Target, the glutamine-binding lipoprotein GlnH from Actinomycetes: MARDIFGVPSHVEYRILSAAERVTALQKSQVDIVVKTMSITCERRKLVNFSTVYLDANQRILAPRDSPITKVSDLSGKRVCVARGTTSLRRIREIAPPPVIVSVVNWADCLVALQQREIDAVSTDDTILAGLVEEDPYLHIVGPDMADQPYGVGINLDNTGLVRFVNGTLERIRNDGTWNTLYRKWLTVLGPAPAPPTPRYVD

Starting antibody Fv: VH: QVQLQQPGAELVKPGASVKLSCKASGYDFTELDIHWVKQRPGRGLEWIGRIYPGAGVTAYNEKFKSKATLTVDKPSSTAYMALSSLTSADSAVYYCARLNEDYYPRFDYWGQGTTLTVSS VL: QAVVTQESALTTSPGETVTLTCRSSTGAVARGNLPNWVQEKPDHLFTGLIGGTTNRVPGVPARFSGSLIGDKAALTITGGQTEDEAIYFCALFYDSNWVFGGGTKLTVL

Here is the predicted structure of the unmutated complex.
């Protein structure tokens, strides 16, 4: 993206945000875009703009390899960790019987809590869980897809021109093999690379 | 201000049923679980069960599965516990409590309890 | 069936530090039992104090702290006040269920 805007990739300032901070930072123009695992939802589209979908993630379960947890129904009555300000929480609260929720600031805190046996499982996007498994191979991703998580680049509501630039960049990345290269570099723990998502314009 | 409001007392006859209410205010009722707890003198507290109002999903202590039924009415922000086939053993104070799951779970706000008397 | 055991009664004085404990029949209390502490004052006035071992409910005075001590969960009141005279319940989480202790009556003389 920086290359398309500035002609060189080095004109980017990175800012670390928690999941809960993403929308507010865009609204207050503290950042220009948010790429970090931001699922497109109807509620969020009222607050920020989104690019076309760049990755179709799905919510799954992270548990220790020796855990009896292998499916959604196994979470019933267990302690499940989620990060605040994420779409993961809503799906977990709908499990019957409901699990006990532990809600933390960052997904890394869920990893620590799981390692310390304070909780039984983490549930979030498979892309996020892939990162946590890389940190601790004693853990594994289990269960079926639980909730679609289409990722878009978040952009301030007032900057429709930047939306168009970002969508153009994403189209190039899909078409020139870059998308497949990035998937194979970072996400192969989830299996072979699928086809890149078709562009879905979300207004 | 978060509040859970319960009626102070209920008097019922053995064999009847009763529906205890817990009216929530000061927060989004659909976001957090309501738990129900029984208190008898000298017997401490007993956890009965919980309900997530957003989806109406419940969990029960096995001891109370045949006794208690938990429901909600979202428009009135009210949780209910129905107790069936009442006996003198059901005479107790019944509390609703909110479990706040922001960070680690905490029972943060409690109703003042309903004293249920089962008497012929 | 898990049983949660607390001291029946403790006595302290204003300004003193007192520690209440919460024991599990199933073994050592762990952070995964999500220890909770709740205060009951006269006329059925229940107030949450602590959950998840150490995490105070917002607005609870800093003199209330939670910990694990040996095999038990503990509530420590540092510099106790006469208004802290109450019954204190702990609750532990076990595989889908919360289990409450019998409560500790704290007298402040």

The site covered a strand from Val100 to Val104, the proline-rich loop before it and helical Arg93, along with Gly77, Arg79, Arg84 and Glu118. Binder residues carry VH or VL, unlabelled residues are the target's, and numbering is sequential along each chain.

All structures and outcomes here were computed rather than measured, with gains and losses reflecting how a model judged each interface. Each step was made on the best design so far, the reference, and only changes that improved on it were kept.

Step 1, VH L32V in CDR-H1, gave a predicted gain and became the reference. The leucine had only grazed Arg93, and the valine made no lasting contact. Neighbouring VH Glu31 gained a salt bridge to Arg93, so the smaller side chain may have helped indirectly.

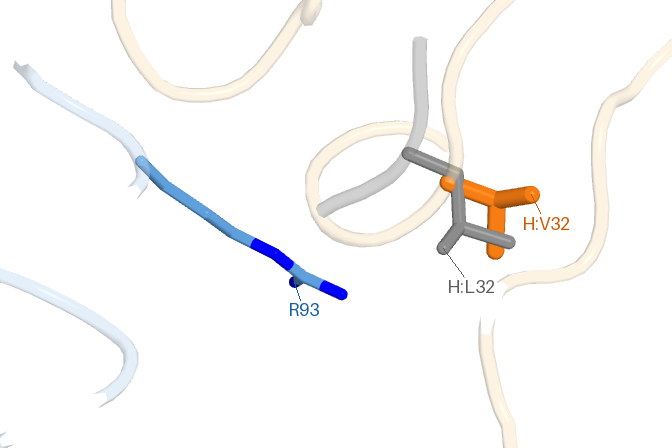
VH L32V beside Arg93, with the old side chain gray, the new one orange and target residues blue. Dashes in these pictures mark polar contacts in a single prediction; the text counts only contacts that most of the models share.

Step 2 combined VH E101R, VH D102Q and VL G32S, for a large predicted loss. VH Glu101 had hydrogen-bonded to the strand at Ile101 and Ser103, VH Asp102 had paired with Arg84, and the VL Gly32 backbone had bonded to Arg79. The variant could not be placed reliably. Removing acids and adding a positive charge near Arg84 and Arg93 was a plausible cause.

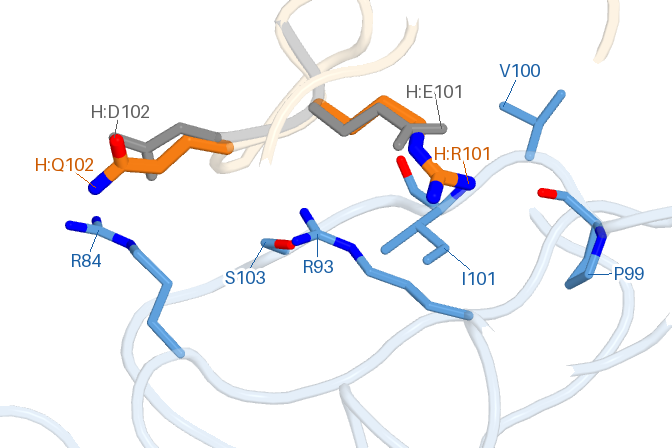
VH E101R and D102Q overlaid on the reference pose, near Arg84, Arg93, Ile101 and Ser103.

In step 3, VL L34D alone caused a large predicted loss. This CDR-L1 leucine had rested against Arg79, and no dependable pose remained with aspartate. An acid beside an arginine looks attractive, but arginine also offers a hydrocarbon stem, and nonpolar packing apparently mattered more here.

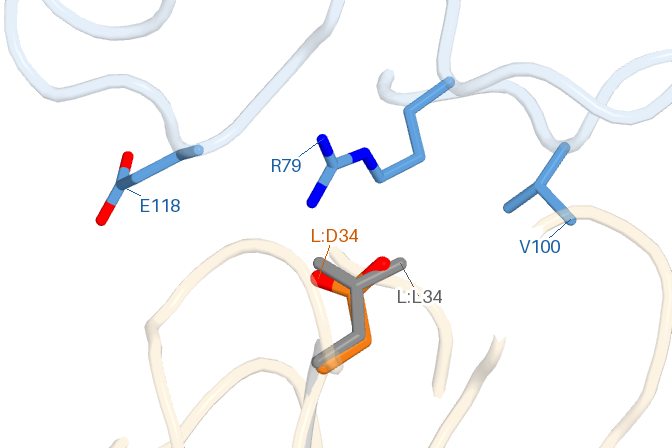
VL L34D overlaid on the reference pose, with Arg79, Val100 and Glu118.

Step 4 brought VH A59L, VH Y103Q and VL G32D, and predicted binding fell sharply. VH Ala59 had brushed Pro97 and Pro98, while VH Tyr103 had lain against Val104 and bonded backbone to backbone with Ser103. With the pose uncertain, the changes could not be disentangled.

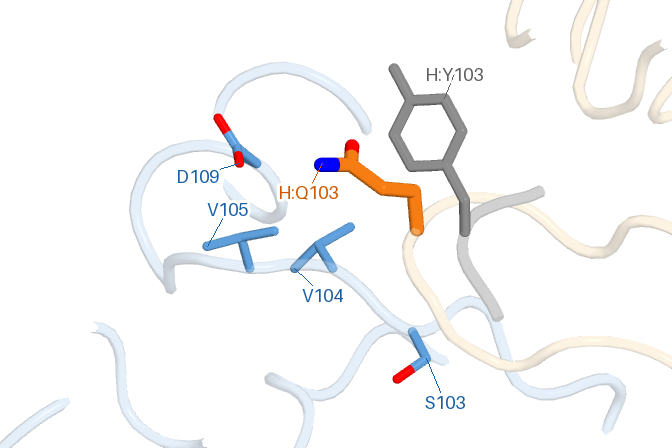
VH Y103Q with Ser103, Val104, Val105 and Asp109.

VL G32E, step 5, produced a large predicted loss by itself, again without a trustworthy pose. The glycine had reached Arg79 through its backbone. Glutamate may have disturbed the loop's shape or been repelled by nearby Glu118.

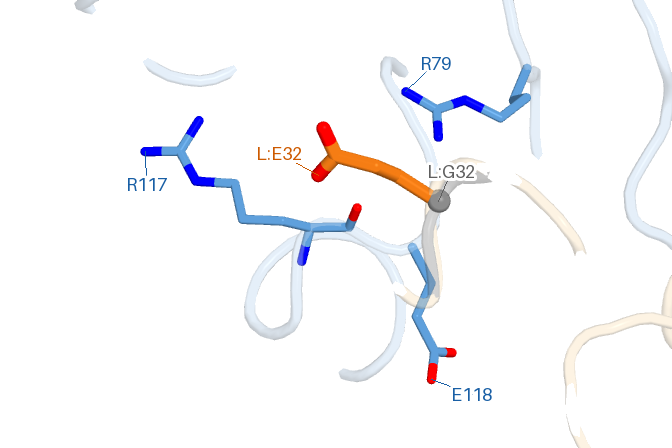
VL G32E with Arg79, Arg117 and Glu118.

Step 6 made VH Y104F, VL G32K and VL F93M, another large predicted loss. VH Tyr104 had covered Val102 and hydrogen-bonded to Glu118, and VL Phe93 had lain against Arg79 and Val100. The changes removed a hydroxyl, the glycine and an aromatic ring together, and no convincing pose emerged to show which mattered.

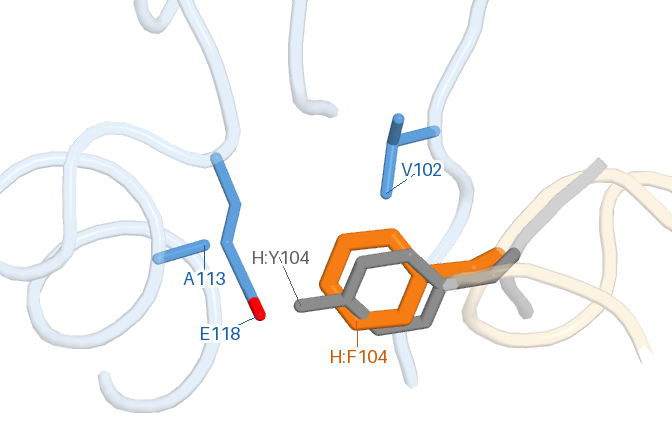
VH Y104F with Val102, Ala113 and Glu118.

Step 7, VH R50Y, Y52H and V57L, came out as a predicted loss. VH Tyr50 still met Pro98, bonding to its backbone where the arginine had bonded to Pro99. VH His52 stayed against Arg93, and VH Leu57 extended to Glu94. The VH Glu31 salt bridge to Arg93 disappeared, which may have outweighed the added packing.

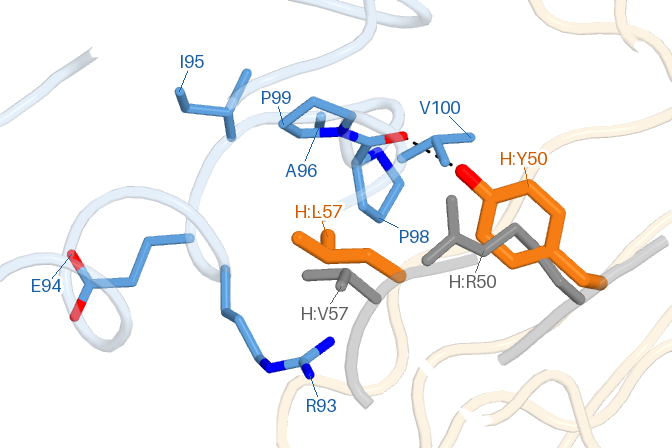
VH V57L and R50Y with Arg93, Glu94, Ala96, Pro98 and Pro99.

With VH E101D, VH D102S and VL Y94L, step 8 delivered a predicted gain, and all three were kept. VH Asp101 formed a salt bridge to Arg93, which the glutamate had lacked in the reference, and stayed in touch with Ile101 and Ser103. VH Ser102 traded the Arg84 salt bridge for a backbone hydrogen bond, while VL position 94 made no steady contact either way.

VH Tyr103 also settled against Arg84 and VL Leu34 reached Val102, although the salt bridges from VH Glu31 to Arg93 and VL Asp95 to Lys78 went. Shorter side chains may have seated CDR-H3 better.

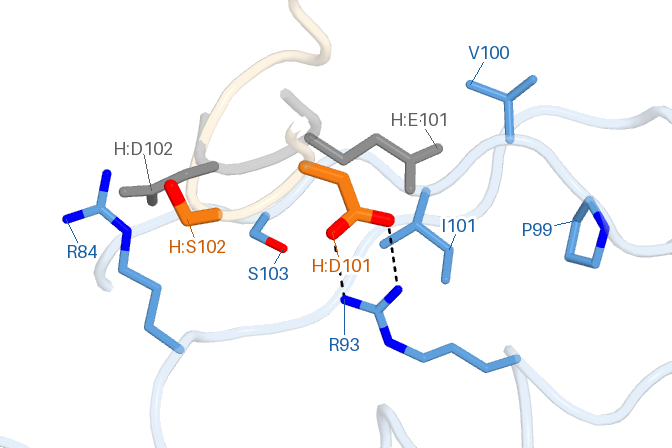
VH E101D and D102S with Arg84, Arg93, Ile101 and Ser103.

Step 9 introduced VH I34M, N100G and D101E, at a large predicted loss. The first two positions had no stable target contact before or after. VH Glu101 kept the Arg93 salt bridge but left Ile101 and Ser103, and both VH Pro105 and VL Leu34 lost Val102. A longer acid or a more flexible loop could have loosened the hold on the strand.

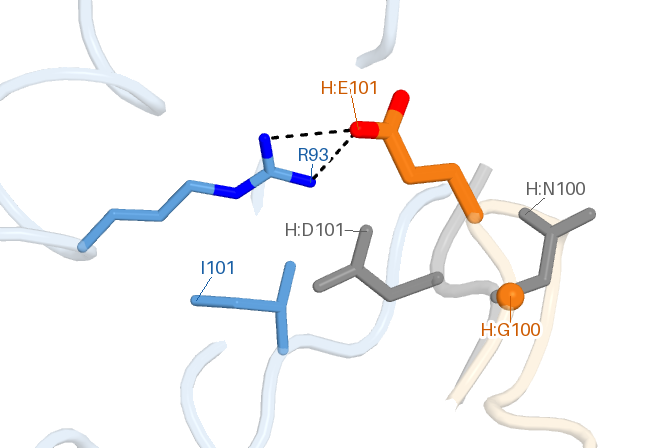
VH D101E and N100G with Arg93 and Ile101.

A predicted loss followed VH Y104L, VL G32R and VL F93Y in step 10. VH Leu104 still covered Val102. VL Arg32 preserved the backbone bond to Arg79, so a side chain could fit there, but it placed like charges close together. VL Tyr93 shifted from Arg79 to Gly77, whose backbone it bonded while VL Ser96 lost that bond. Repulsion and displaced packing were both possible causes.

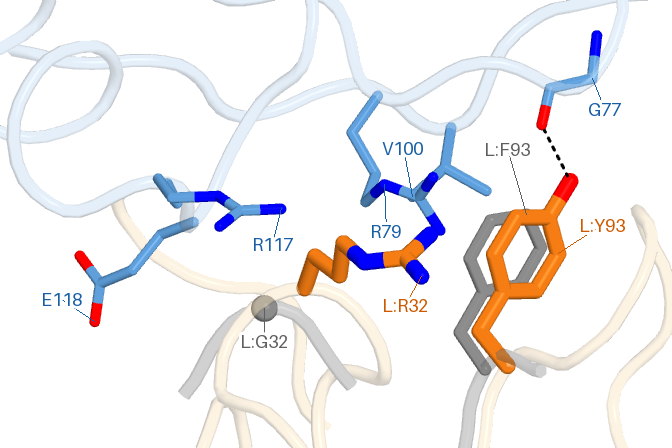
VL G32R and F93Y with Gly77, Arg79, Val100 and Glu118.

Step 11 tried VH V32L, VH A55S and VL N33L and registered a predicted loss. It reversed step 1, and the serine gave up the packing of VH Ala55 on Glu94. VL position 33 only skimmed Arg79 either way. VH Tyr103 also came away from Arg84 and Val104, which these local contacts did not explain.

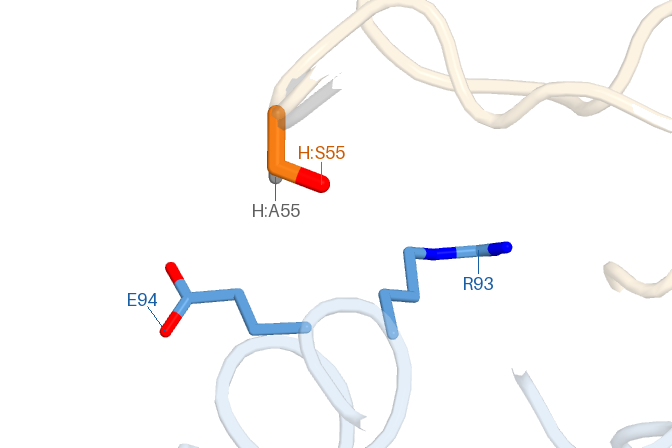
VH A55S with Arg93 and Glu94.

For step 12, VH Y52L, S102T and Y103R, the result was a predicted loss. VH Leu52 still lay against Arg93, but VH Thr102 lost the backbone bond to Arg84. VH Arg103 retained the backbone pairing with Ser103 without the ring's packing on Arg84 and Val104, suggesting that the pairing alone was insufficient.

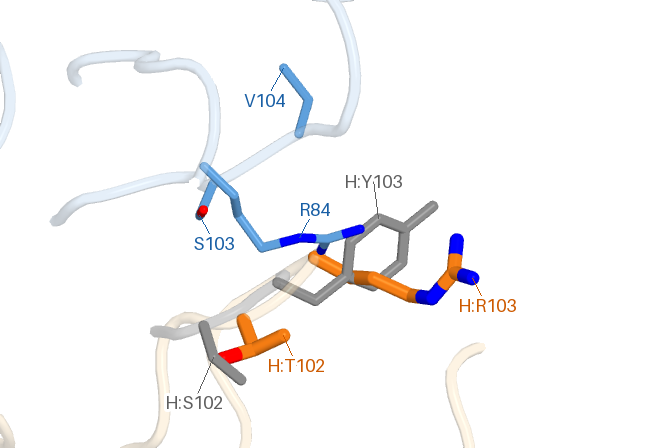
VH Y103R and S102T with Arg84, Ser103 and Val104.

Step 13, VH Y103H with VL N33A and L34N, led to a large predicted loss and no reliable placement. It shrank the ring that had met Arg84 and Val104 and put a polar group where leucine had touched Arg79 and Val102. The latter echoed step 3, though it was not isolated here.

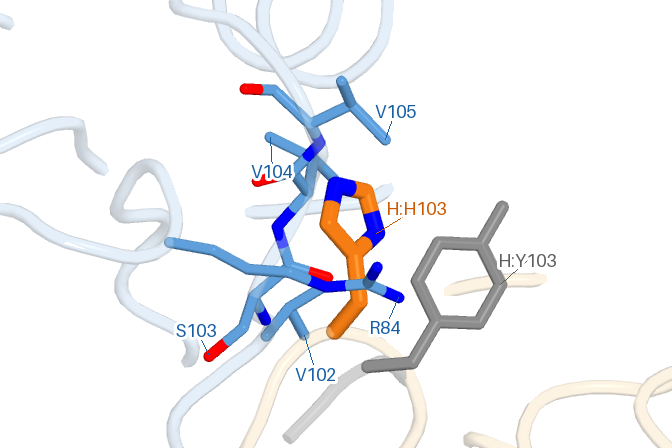
VH Y103H overlaid on the reference pose, with Arg84, Ser103 and Val104.

VH R50F, T58I and R106E earned a predicted gain in step 14 and formed the new reference. VH Phe50 gave up the arginine's bonds to the Pro98 and Pro99 backbone but kept packing on Pro98, a natural partner for an aromatic ring. VH position 58 remained marginal, and VH position 106 had no steady target contact.

VH Asp33 gained a salt bridge to Arg93, while VH Glu31 lost its backbone bond there and contacts with Glu94 and Val102 thinned. Removing positive charge may have freed VH Asp33 to pair with the target.

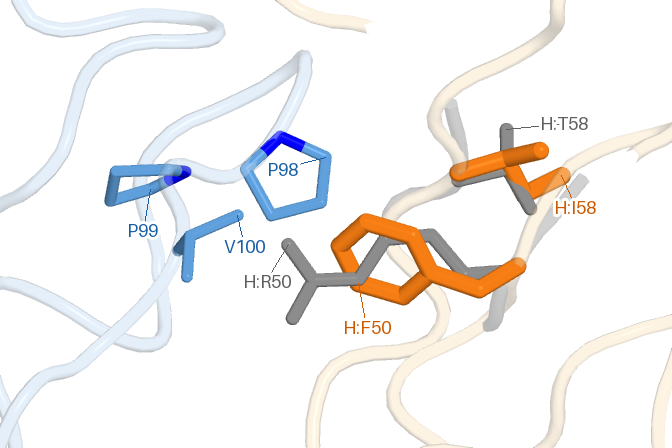
VH R50F and T58I with Pro98, Pro99 and Val100.

Step 15 comprised VH Y52I, VH D101E and VL L34I, and brought a predicted loss. VH Ile52 touched both Arg93 and Pro98. VH Glu101 held Arg93 and Ile101, but its backbone bond moved from Ser103 to Arg84. Branched VL Ile34 only grazed Arg79, and VH Tyr103 and VH Pro105 lost packing, perhaps offsetting the added contacts.

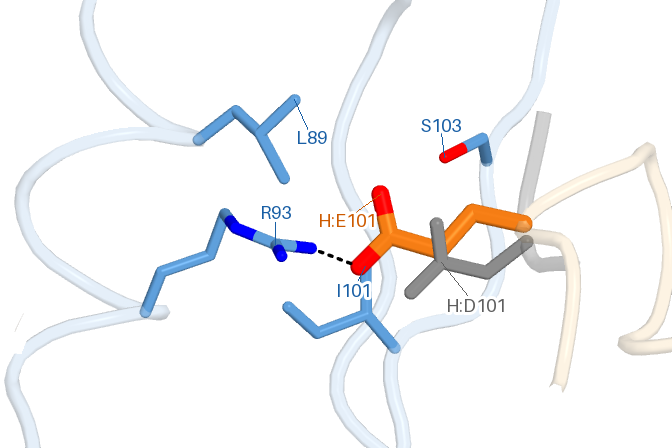
VH D101E with Leu89, Arg93, Ile101 and Ser103.

VL S96A in step 16 left predicted binding essentially unchanged and was not kept. Alanine stayed against Gly77 without the serine's hydrogen bond, which therefore seemed to contribute little.

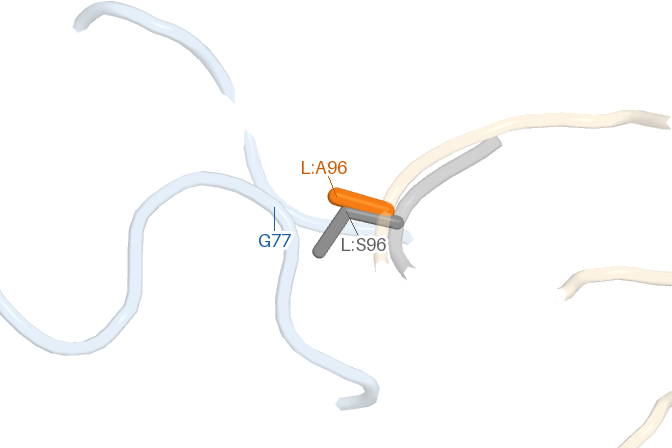
VL S96A with Gly77.

The best design came from step 14 and carried VH L32V, R50F, T58I, E101D, D102S and R106E, plus VL Y94L. It showed a large predicted gain over the start, with moderate confidence in the modelled interface.

Final sequence: VH: QVQLQQPGAELVKPGASVKLSCKASGYDFTEVDIHWVKQRPGRGLEWIGFIYPGAGVIAYNEKFKSKATLTVDKPSSTAYMALSSLTSADSAVYYCARLNDSYYPEFDYWGQGTTLTVSS VL: QAVVTQESALTTSPGETVTLTCRSSTGAVARGNLPNWVQEKPDHLFTGLIGGTTNRVPGVPARFSGSLIGDKAALTITGGQTEDEAIYFCALFLDSNWVFGGGTKLTVL

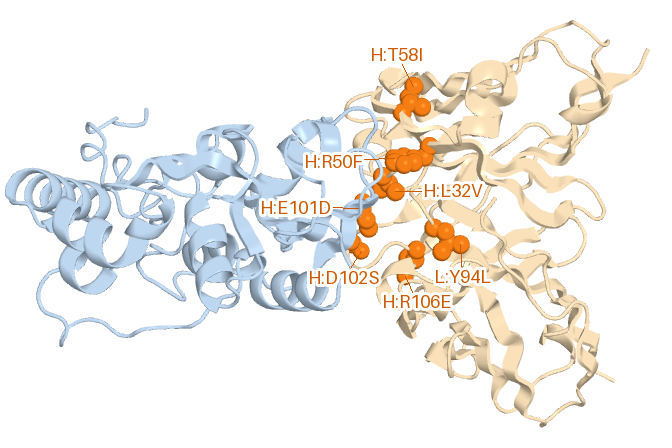
The final complex, target pale blue and binder pale orange, with side chains differing from the start as orange spheres.

Overall, the predictions favored short acids at VH 33 and 101 facing Arg93, serine at VH 102 beside Arg84, and phenylalanine at VH 50 on Pro98. They favored keeping VH Tyr52 on Arg93, VH Tyr103 across Arg84 and Val104, and VH Tyr104 and Pro105 on Val102. Most of these preferences came from grouped changes and remained tentative.

Around Arg79, they favored VL Gly32 for its backbone bond and VL Leu34 and Phe93 for nonpolar packing, while VL 96 tolerated alanine. The clearest thing to avoid was an acid at VL 32 or 34. Added positive charge near the target's arginines and a return to glutamate at VH 101 also accompanied predicted losses.